# Interface edits in an antibody Fv against the TDRD7 OST-type HTH domain

The target was the OST-type HTH domain of dog Tudor domain-containing protein 7 (TDRD7): KMDEVQNRIKEILNKHNNGIWISKLPHFYKELYKEELNQGILQQFEHWPHICTVEKPGSGGQDLLLYPAK

The starting antibody Fv was: VH: QVQLVQSGAEVKKPGASVKVSCKASGYTSRWAYINWMRQAPGQGLEWMGWILPKLEWPKYADKFQGRVTFTLDTSISTAYMELSRLRSDDTAVYYCARSEVVMLNANDYWGQGTLVTVSS VL: DVVMTQSPLSLPVTLGQPASISCRSSQSVTDDDGDTLLHWYLQKPGQSPQLLIYKASDRFSGVPDRFSGSGSGTDFTLKISRVEAEDVGVYYCMQSLELPITFGQGTKLEIK

This is the structural model for those sequences.
């Protein structure tokens, strides 16, 4: 089940090599898979360094960027 | 349920500093912003800044830059706001509030508030 | 800074009647993806603020359906279809698109 979510996140990121805003991730997930992204998924990203990285924006926003790993 | 419990009321002299704590419990992750606001007696709400615990990444409103510091003790799920060089117009109720990143600081849960009185 | 302007600042209402509160921003608070980062709070007497509506129109969990939000661009409205005694307090709009985060001045709703 968590492996399925991991693969789905990887699939989304392959379509957005320039990164996506974390606040939009639930929208992309629901559009693509017709399922709500589970709460608390952000806590899992630090355990998935082979899938994704989270970065601060370069300037004064409050959203975060999610990039494919490597 | 998410709960934010703040430290008790403080009375300070001008020129002193105050440190307000905000302890989170329930379903709260390090990926939730902790915002700090204040409200002077009879007045509206004013944003002071936020910190994102996971990244230890603070942002301060320009008005408070240089006087306010946000810190964390993640071992006890507690955020701190320290305001230095207090003046009488810093008398206010200080609030912490949290927002998961995906809510973009909609601030869905608030602490009970901490009255800080600054008087000669 | 984005200036948030509420009207009216004082709103006496008869129990059971509708109420409407306006919030105007000095610039758009809608992001490039069409999300409007305009939120509404109620501060009941002696309490901390509580979230009612986020993203202009989304009702927060547990908020009664007599509360609704609408608007676009720079003009936003909070409506209460039938005011109840528990709705007394000060209502704030807030934008979170641009830093610093800014609040409207508040609208004090009272039962007359």
């Amino acid at each position: 089940k968590m492996d399925e979510v991991q693969n789905r996140i990887k699939e989304i990121l392959n379509k957005h090599n320039n990164g996506i805003w974390i606040s939009k991730l639930p929208h992309f997930y629901k559009e693509l898979y017709k399922e709500e992204l589970n709460q608390g998924i952000l806590q899992q990203f630090e355990h998935w360094p082979h899938i994704c990285t989270v970065e601060k924006p370069g300037s004064g926003g409050q959203d975060l960027l999610l990039y494919p790993a490597k | 349920q998410v709960q934010l419990v703040q430290s008790g009321a403080e009375v300070k002299k001008p020129g002193a500093s105050v440190k307000v704590s905000c302890k989170a419990s329930g379903y709260t992750s390090r990926w939730a912003y902790i915002n700090w606001m204040r409200q002077a007696p009879g007045q509206g709400l004013e944003w002071m800044g936020w910190i994102l615990p996971k990244l230890e990444w603070p942002k301060y409103a320009d008005k408070f830059q240089g006087r306010v510091t946000f810190t964390l003790d993640t071992s006890i799920s507690t955020a701190y706001m320290e305001l230095s060089r207090l003046r009488s117009d810093d008398t206010a109720v200080y609030y912490c509030a949290r927002s998961e990143v995906v809510m973009l600081n909609a601030n869905d849960y608030w602490g009970q508030g901490t009255l800080v009185t600054v008087s000669s | 800074d984005v200036v948030m302007t509420q009207s009216p600042l004082s709103l006496p209402v008869t129990l059971g009647q509708p109420a409407s509160i306006s919030c105007r921003s000095s610039q758009s608070v809608t992001d490039d993806d069409g999300d409007t980062l305009l939120h509404w709070y109620l501060q009941k007497p002696g309490q901390s603020p509580q979230l009612l509506i986020y993203k202009a129109s989304d009702r927060f969990s547990g908020v009664p359906d007599r509360f609704s939000g609408s608007g676009s661009g720079t003009d936003f409205t909070l409506k209460i279809s039938r005011v109840e005694a528990e709705d007394v307090g000060v209502y704030y709009c807030m934008q979170s698109l641009e830093l610093p985060i800014t609040f409207g001045q508040g609208t004090k709703l009272e039962i007359k």

The site comprised two helical patches (I22 to H27 and I41 to E46), the neighbouring Q39, and a strand and loop running from V54 to L64. Binder residues carry HC or LC for heavy or light chain, and unprefixed residues belong to the target. Numbering is sequential along each chain. All structures and binding outcomes were computed predictions, not measurements.

## 1. HC V102L and HC L104G

Both edits lay in CDR-H3. The starting Fv could not be placed reliably on the target, so its contacts were unknown. With the pair applied, binding was predicted to persist essentially unchanged. Placement remained uncertain, and the start stayed as the parent sequence.

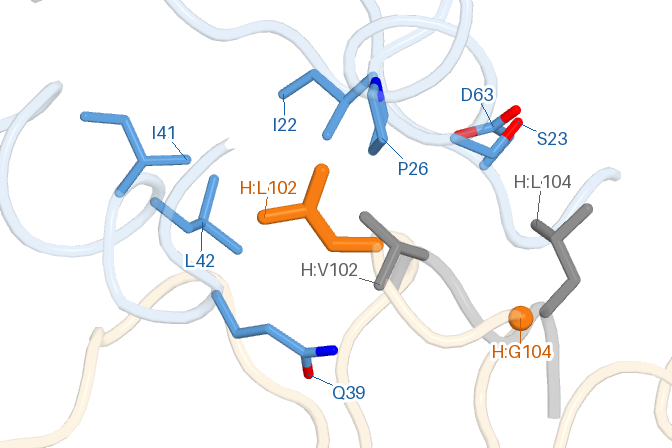
HC V102L and HC L104G near target I22, S23 and P26, with old side chains gray, new ones orange and target residues blue. Only one of the repeated predictions is pictured each time, with dashes for its possible hydrogen bonds; a bond that most other predictions lack is treated as absent in the text.

## 2. HC W31F and HC L104G

A smaller aromatic ring in CDR-H1 accompanied the same CDR-H3 glycine, again with no known original contacts. Under these edits, predicted affinity went down. No dependable binding mode emerged to explain the decline.

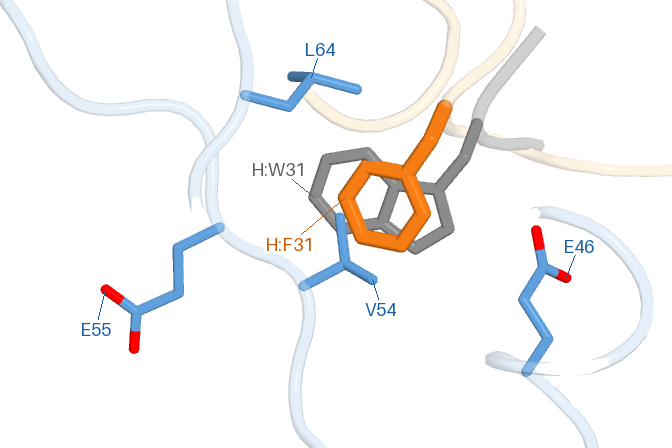
HC W31F near target E46, V54 and L64, with the parent overlaid on the candidate's pose.

## 3. HC W31M and LC D35K

Methionine replaced the CDR-H1 tryptophan, and a CDR-L1 charge was reversed. Against the parent sequence, the modelled advantage went to the parent. Neither complex was defined well enough to show which edit mattered.

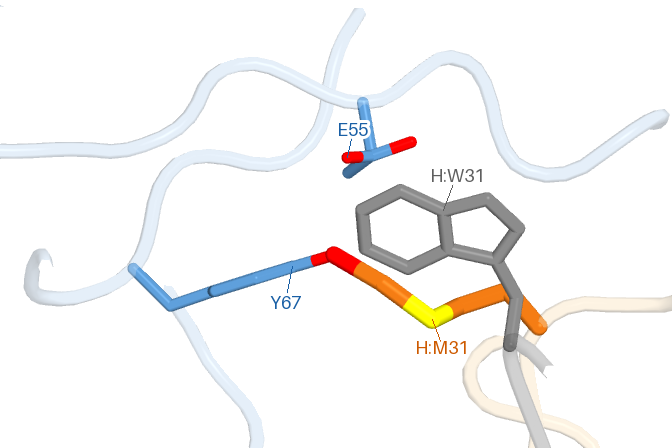
HC W31M near target E55 and Y67, with the parent overlaid on the candidate's pose.

## 4. HC V101I

This edit added one carbon to a CDR-H3 valine whose partners were unresolved. The likely result was no change in binding. The Fv's position on the target remained unsettled.

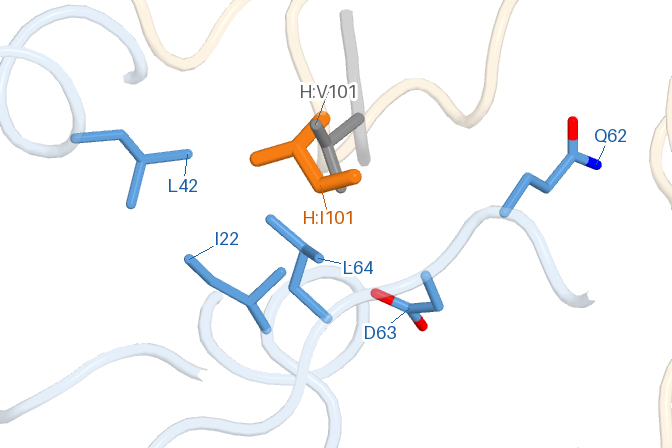
HC V101I near target I22, L42 and L64.

## 5. HC A32Y and LC L37Y

Tyrosines replaced two aliphatic residues of unknown role in CDR-H1 and CDR-L1. With both applied, binding was predicted to strengthen, and the candidate became the parent sequence.

The Fv now had a defined position. HC Y32 lay against L42 and Q43 and hydrogen-bonded to the Q43 backbone, while LC Y37 only grazed S23 and K24. A tyrosine can plausibly reach this helix where alanine cannot, although neither edit was tested alone.

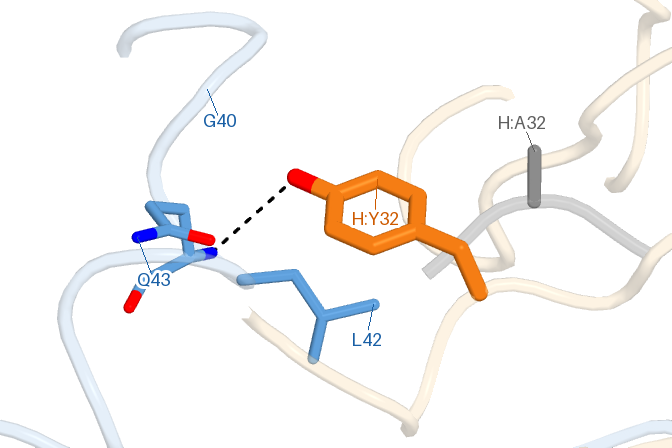
HC A32Y beside target G40, L42 and Q43.

## 6. HC T28S and LC R59L

HC T28 in CDR-H1 had hydrogen-bonded to Q43 through both backbone and side chain, and LC R59 in CDR-L2 had brushed Q39. Under these edits, predicted affinity held steady, and the parent was kept.

HC S28 retained only the backbone bond, while the LC L59 backbone bonded to Q39. These small changes may have offset each other or mattered little.

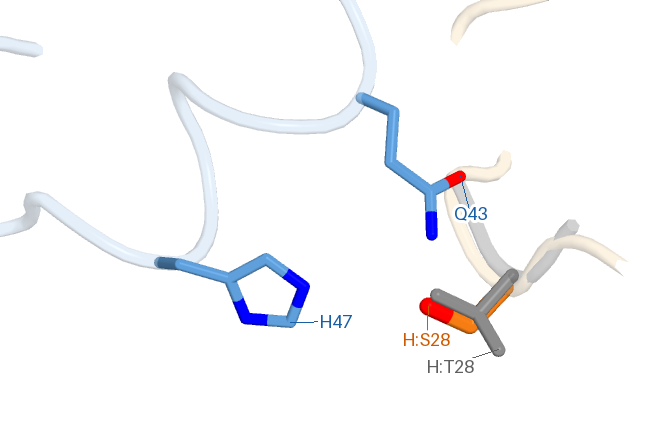
HC T28S beside target Q43 and H47.

## 7. HC V101F and LC D31M

HC V101 had nestled among I22, S23, D63 and L64, and LC D31 in CDR-L1 had formed a salt bridge with K24. The computed comparison favored the parent sequence by a wide margin.

The candidate could no longer be positioned reliably. Phenylalanine may have been too bulky between helix and loop, and methionine could not pair with the lysine's charge. Either could have been responsible.

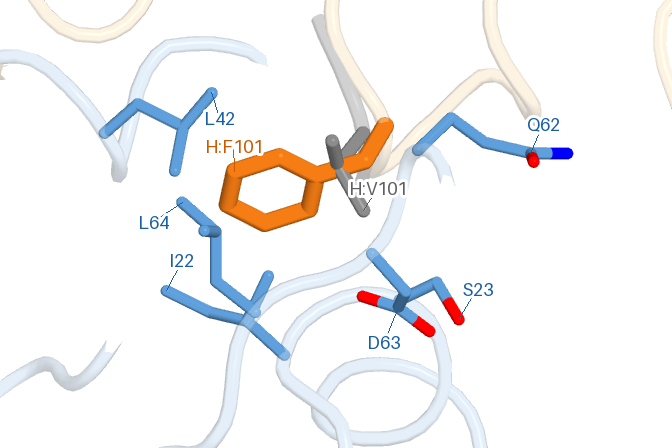
HC V101F near target I22, S23, D63 and L64.

## 8. LC Y37N and LC K55I

LC Y37 had lightly contacted S23 and K24, as LC K55 in CDR-L2 had P26. In short, worse binding was predicted.

Neither replacement held a consistent contact, and hydrogen bonds from HC T28 to Q43 and HC W31 to E46 disappeared despite gains elsewhere. These peripheral light-chain positions may have helped orient the Fv.

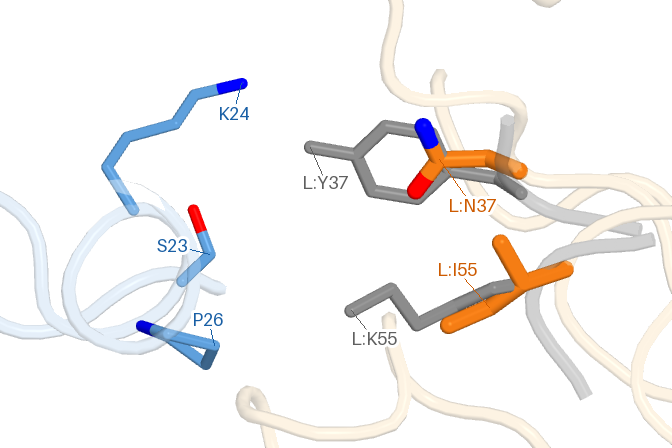
LC Y37N and LC K55I near target S23, K24 and P26.

## 9. HC Y33Q and HC L52N

HC Y33 in CDR-H1 had hydrogen-bonded to the Q62 backbone, and HC L52 in CDR-H2 had rested against K56. With both changed to amides, binding was expected to weaken sharply.

The defined binding mode was lost. The smaller or more polar replacements probably fitted the target loop poorly, though their effects could not be separated.

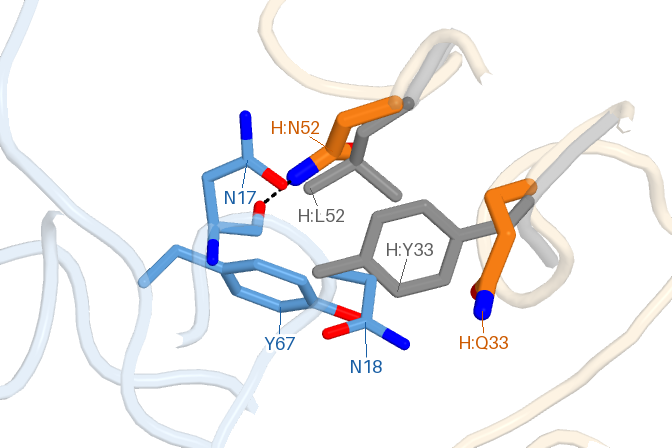
HC Y33Q and HC L52N near target N17, N18 and Y67, with the parent overlaid on the candidate's pose.

## 10. HC V101I and HC N105G

In CDR-H3, HC V101 had contacted I22, S23, D63 and L64, while HC N105 had just reached Q62. Under these edits, modelled affinity stayed about level, and neither was kept.

HC I101 exchanged L64 for Q62, and HC G105 remained marginal. The Fv shifted, with HC W31 gaining contacts at L42 and Q43 that may have balanced the lost HC T28 bonds.

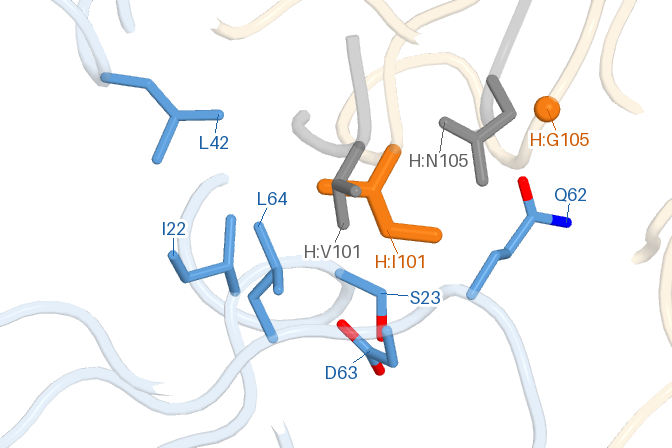
HC V101I and HC N105G near target I22, S23, Q62 and D63.

## 11. HC Y32S and LC K55F

HC Y32 had covered L42 and Q43 and bonded to the latter's backbone, and LC K55 had skimmed P26. The predicted advantage lay with the parent sequence.

Neither new residue engaged the target steadily, and HC W31 lost L42. Serine's hydroxyl was probably too close to the backbone to stand in for tyrosine's, although the light-chain edit may also have contributed.

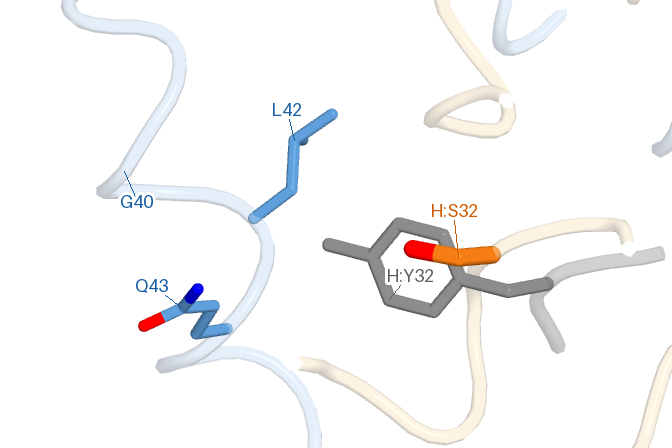
HC Y32S near target G40, L42 and Q43.

## 12. HC K54N and HC L104S

HC K54 in CDR-H2 had made slight contact with E46, and HC L104 had leaned on S23. The outcome was likely worse binding.

Both replacements fell out of regular contact, and HC V101 lost D63. Removing a positive charge near E46, nonpolar surface beside S23, or both could explain the decline.

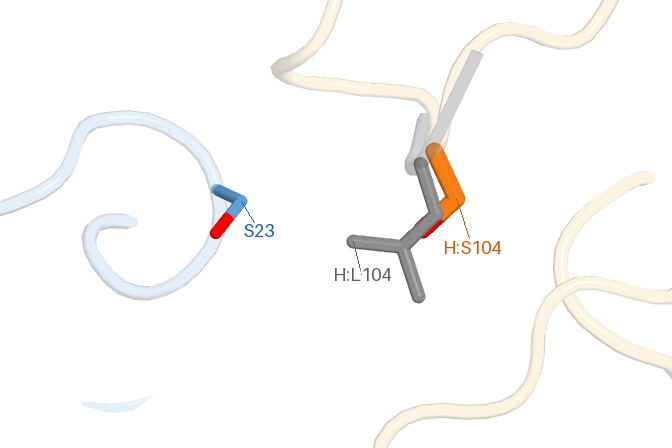
HC L104S beside target S23.

## 13. HC V101I and HC V102L

HC V101 had sat among I22, S23, D63 and L64, whereas HC V102 had only grazed I22, P26 and I41. With both enlarged, binding was predicted to strengthen, and this candidate became the parent sequence.

HC I101 kept the same partners, while HC L102 settled against I22, P26 and Q39. HC W57 gained P57 and L64, although HC T28 and HC W31 lost hydrogen bonds. Leucine's longer reach probably filled the nonpolar patch better. Earlier HC V101I candidates had tied, which pointed toward HC L102 without excluding a joint effect.

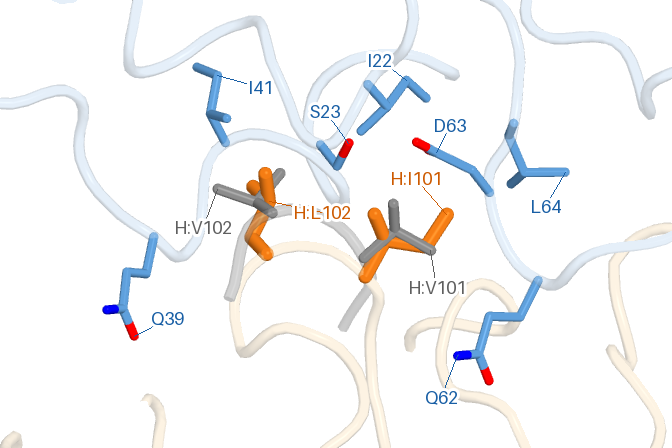
HC V101I and HC V102L beside target I22, S23, Q39 and L64.

## 14. HC R30G

This edit removed a CDR-H1 arginine that had made no lasting target contact. Under it, predicted affinity rose greatly, and the edit was carried forward.

HC G30 only brushed Q43 and E46, and HC E100 gained a hydrogen bond to Q43. These contacts hardly explained so large a gain. Glycine may have relieved crowding or allowed a loop shape better suited to the helix.

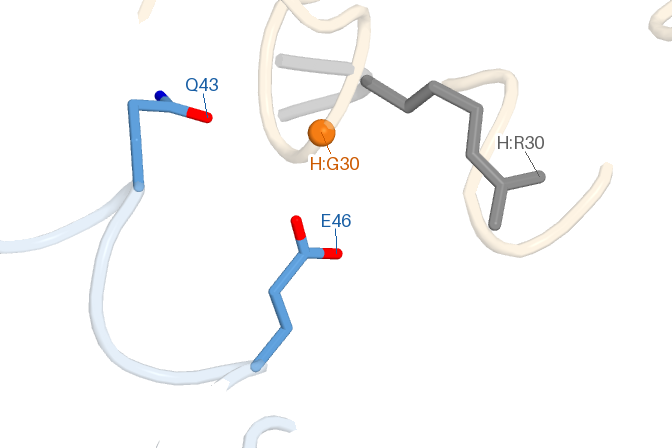
HC R30G beside target Q43 and E46.

## 15. HC E100S and HC I101P

In CDR-H3, HC E100 had bonded to Q43, and HC I101 had contacted I22, S23, D63 and L64. The computed comparison was a tie, so the parent sequence stayed.

HC S100 lost that bond and just reached L42, while HC P101 preserved the isoleucine's partners. Proline's compact nonpolar ring apparently suited the same space.

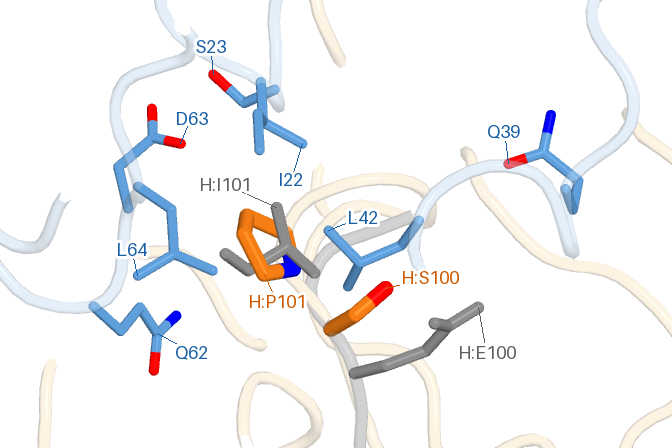
HC E100S and HC I101P near target I22, S23, L42 and L64.

## 16. HC N105G and LC L99I

HC N105 had by now formed a hydrogen bond with Q62, and LC L99 in CDR-L3 had skimmed G61 and Q62. In short, binding was expected to worsen.

LC I99 met G61 more closely, but HC G105 lost the bond, and neighbouring contacts around Q62 rearranged. Glycine had been tolerated in candidate 10, whose parent lacked this bond, so its cost may depend on context. LC L99I could also have been responsible.

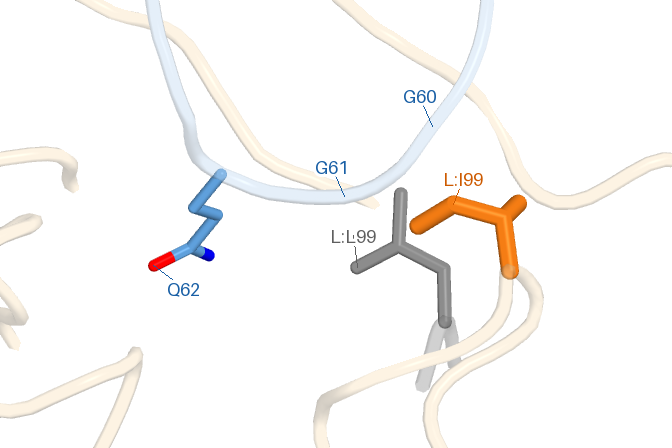
LC L99I beside target G60, G61 and Q62.

## 17. HC E100W and LC E98T

HC E100 had bonded to Q43, and LC E98 in CDR-L3 had lightly touched Q62. With both glutamates replaced, binding was predicted to weaken greatly.

HC W100 pressed against I22, L42 and F45, while LC T98 made no consistent contact. HC W31, HC Y32 and HC W50 lost packing with L42, Q43 and Q62, respectively. The bulky indole may have displaced more useful contacts, although it was not tested alone.

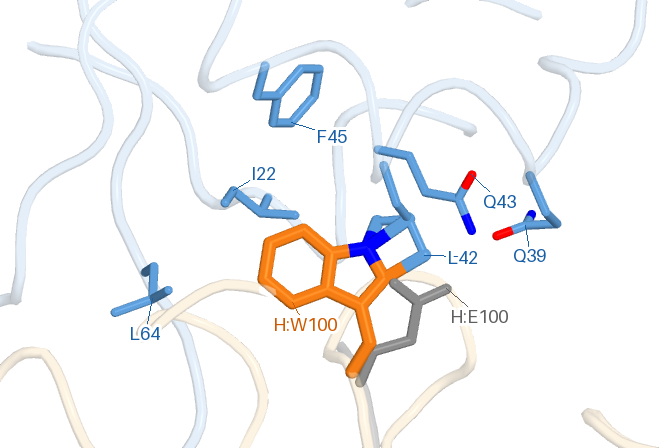
HC E100W among target I22, L42, Q43 and F45.

## 18. HC E100S

Here serine alone replaced the glutamate bonded to Q43. Under this edit, modelled affinity held steady, and the parent sequence was retained.

HC S100 only grazed L42. HC T28 and HC W31 gained helix contacts as HC L52 and HC W57 lost loop contacts. The glutamate's bond therefore seemed replaceable, and its loss alone was unlikely to explain candidate 17.

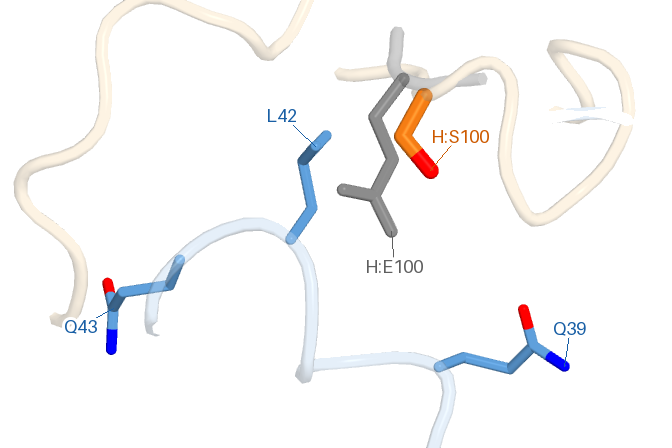
HC E100S near target Q39, L42 and Q43.

## The best design and what the predictions favored

Candidate 14 ranked best, with predicted binding far better than the start and a confidently modelled interface. It carried HC R30G, HC A32Y, HC V101I, HC V102L and LC L37Y.

Its sequence was: VH: QVQLVQSGAEVKKPGASVKVSCKASGYTSGWYYINWMRQAPGQGLEWMGWILPKLEWPKYADKFQGRVTFTLDTSISTAYMELSRLRSDDTAVYYCARSEILMLNANDYWGQGTLVTVSS VL: DVVMTQSPLSLPVTLGQPASISCRSSQSVTDDDGDTYLHWYLQKPGQSPQLLIYKASDRFSGVPDRFSGSGSGTDFTLKISRVEAEDVGVYYCMQSLELPITFGQGTKLEIK

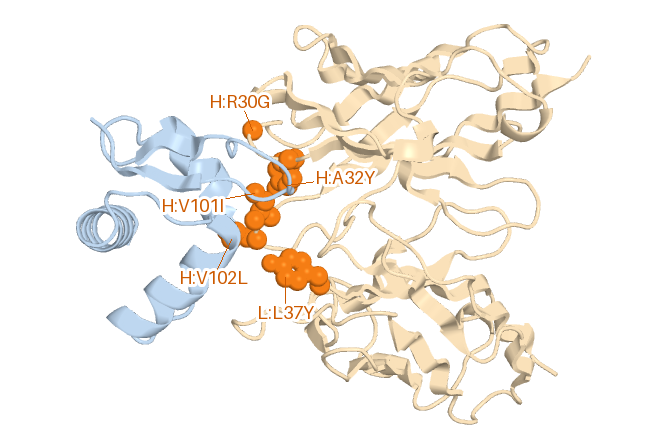
The final complex, with the target pale blue, the binder pale orange and side chains differing from the start as orange spheres.

The predictions favored moderately sized nonpolar side chains at the centre: isoleucine or proline at HC 101, between I22 and L64, and leucine at HC 102, against I22, P26 and L42. Along the Q43 helix they favored the aromatic HC W31 and HC Y32, preceded by glycine at HC 30.

On the target loop, the preferred design placed HC W50, HC L52, HC L55 and HC W57 against residues from K56 to L64, with hydrogen bonds to Q62 from HC Y33, HC N105 and the LC S96 backbone. Complementary charges completed the interface: LC D31, LC D33 and LC D35 around K24, and HC K54 opposite E46. Several of these roles rested on modelled contacts alone.

The changes to avoid, all inferred from paired edits, were large aromatics at HC 100 or HC 101, smaller or polar replacements for the contacting aromatics and leucines, and removal of the charges facing K24 and E46.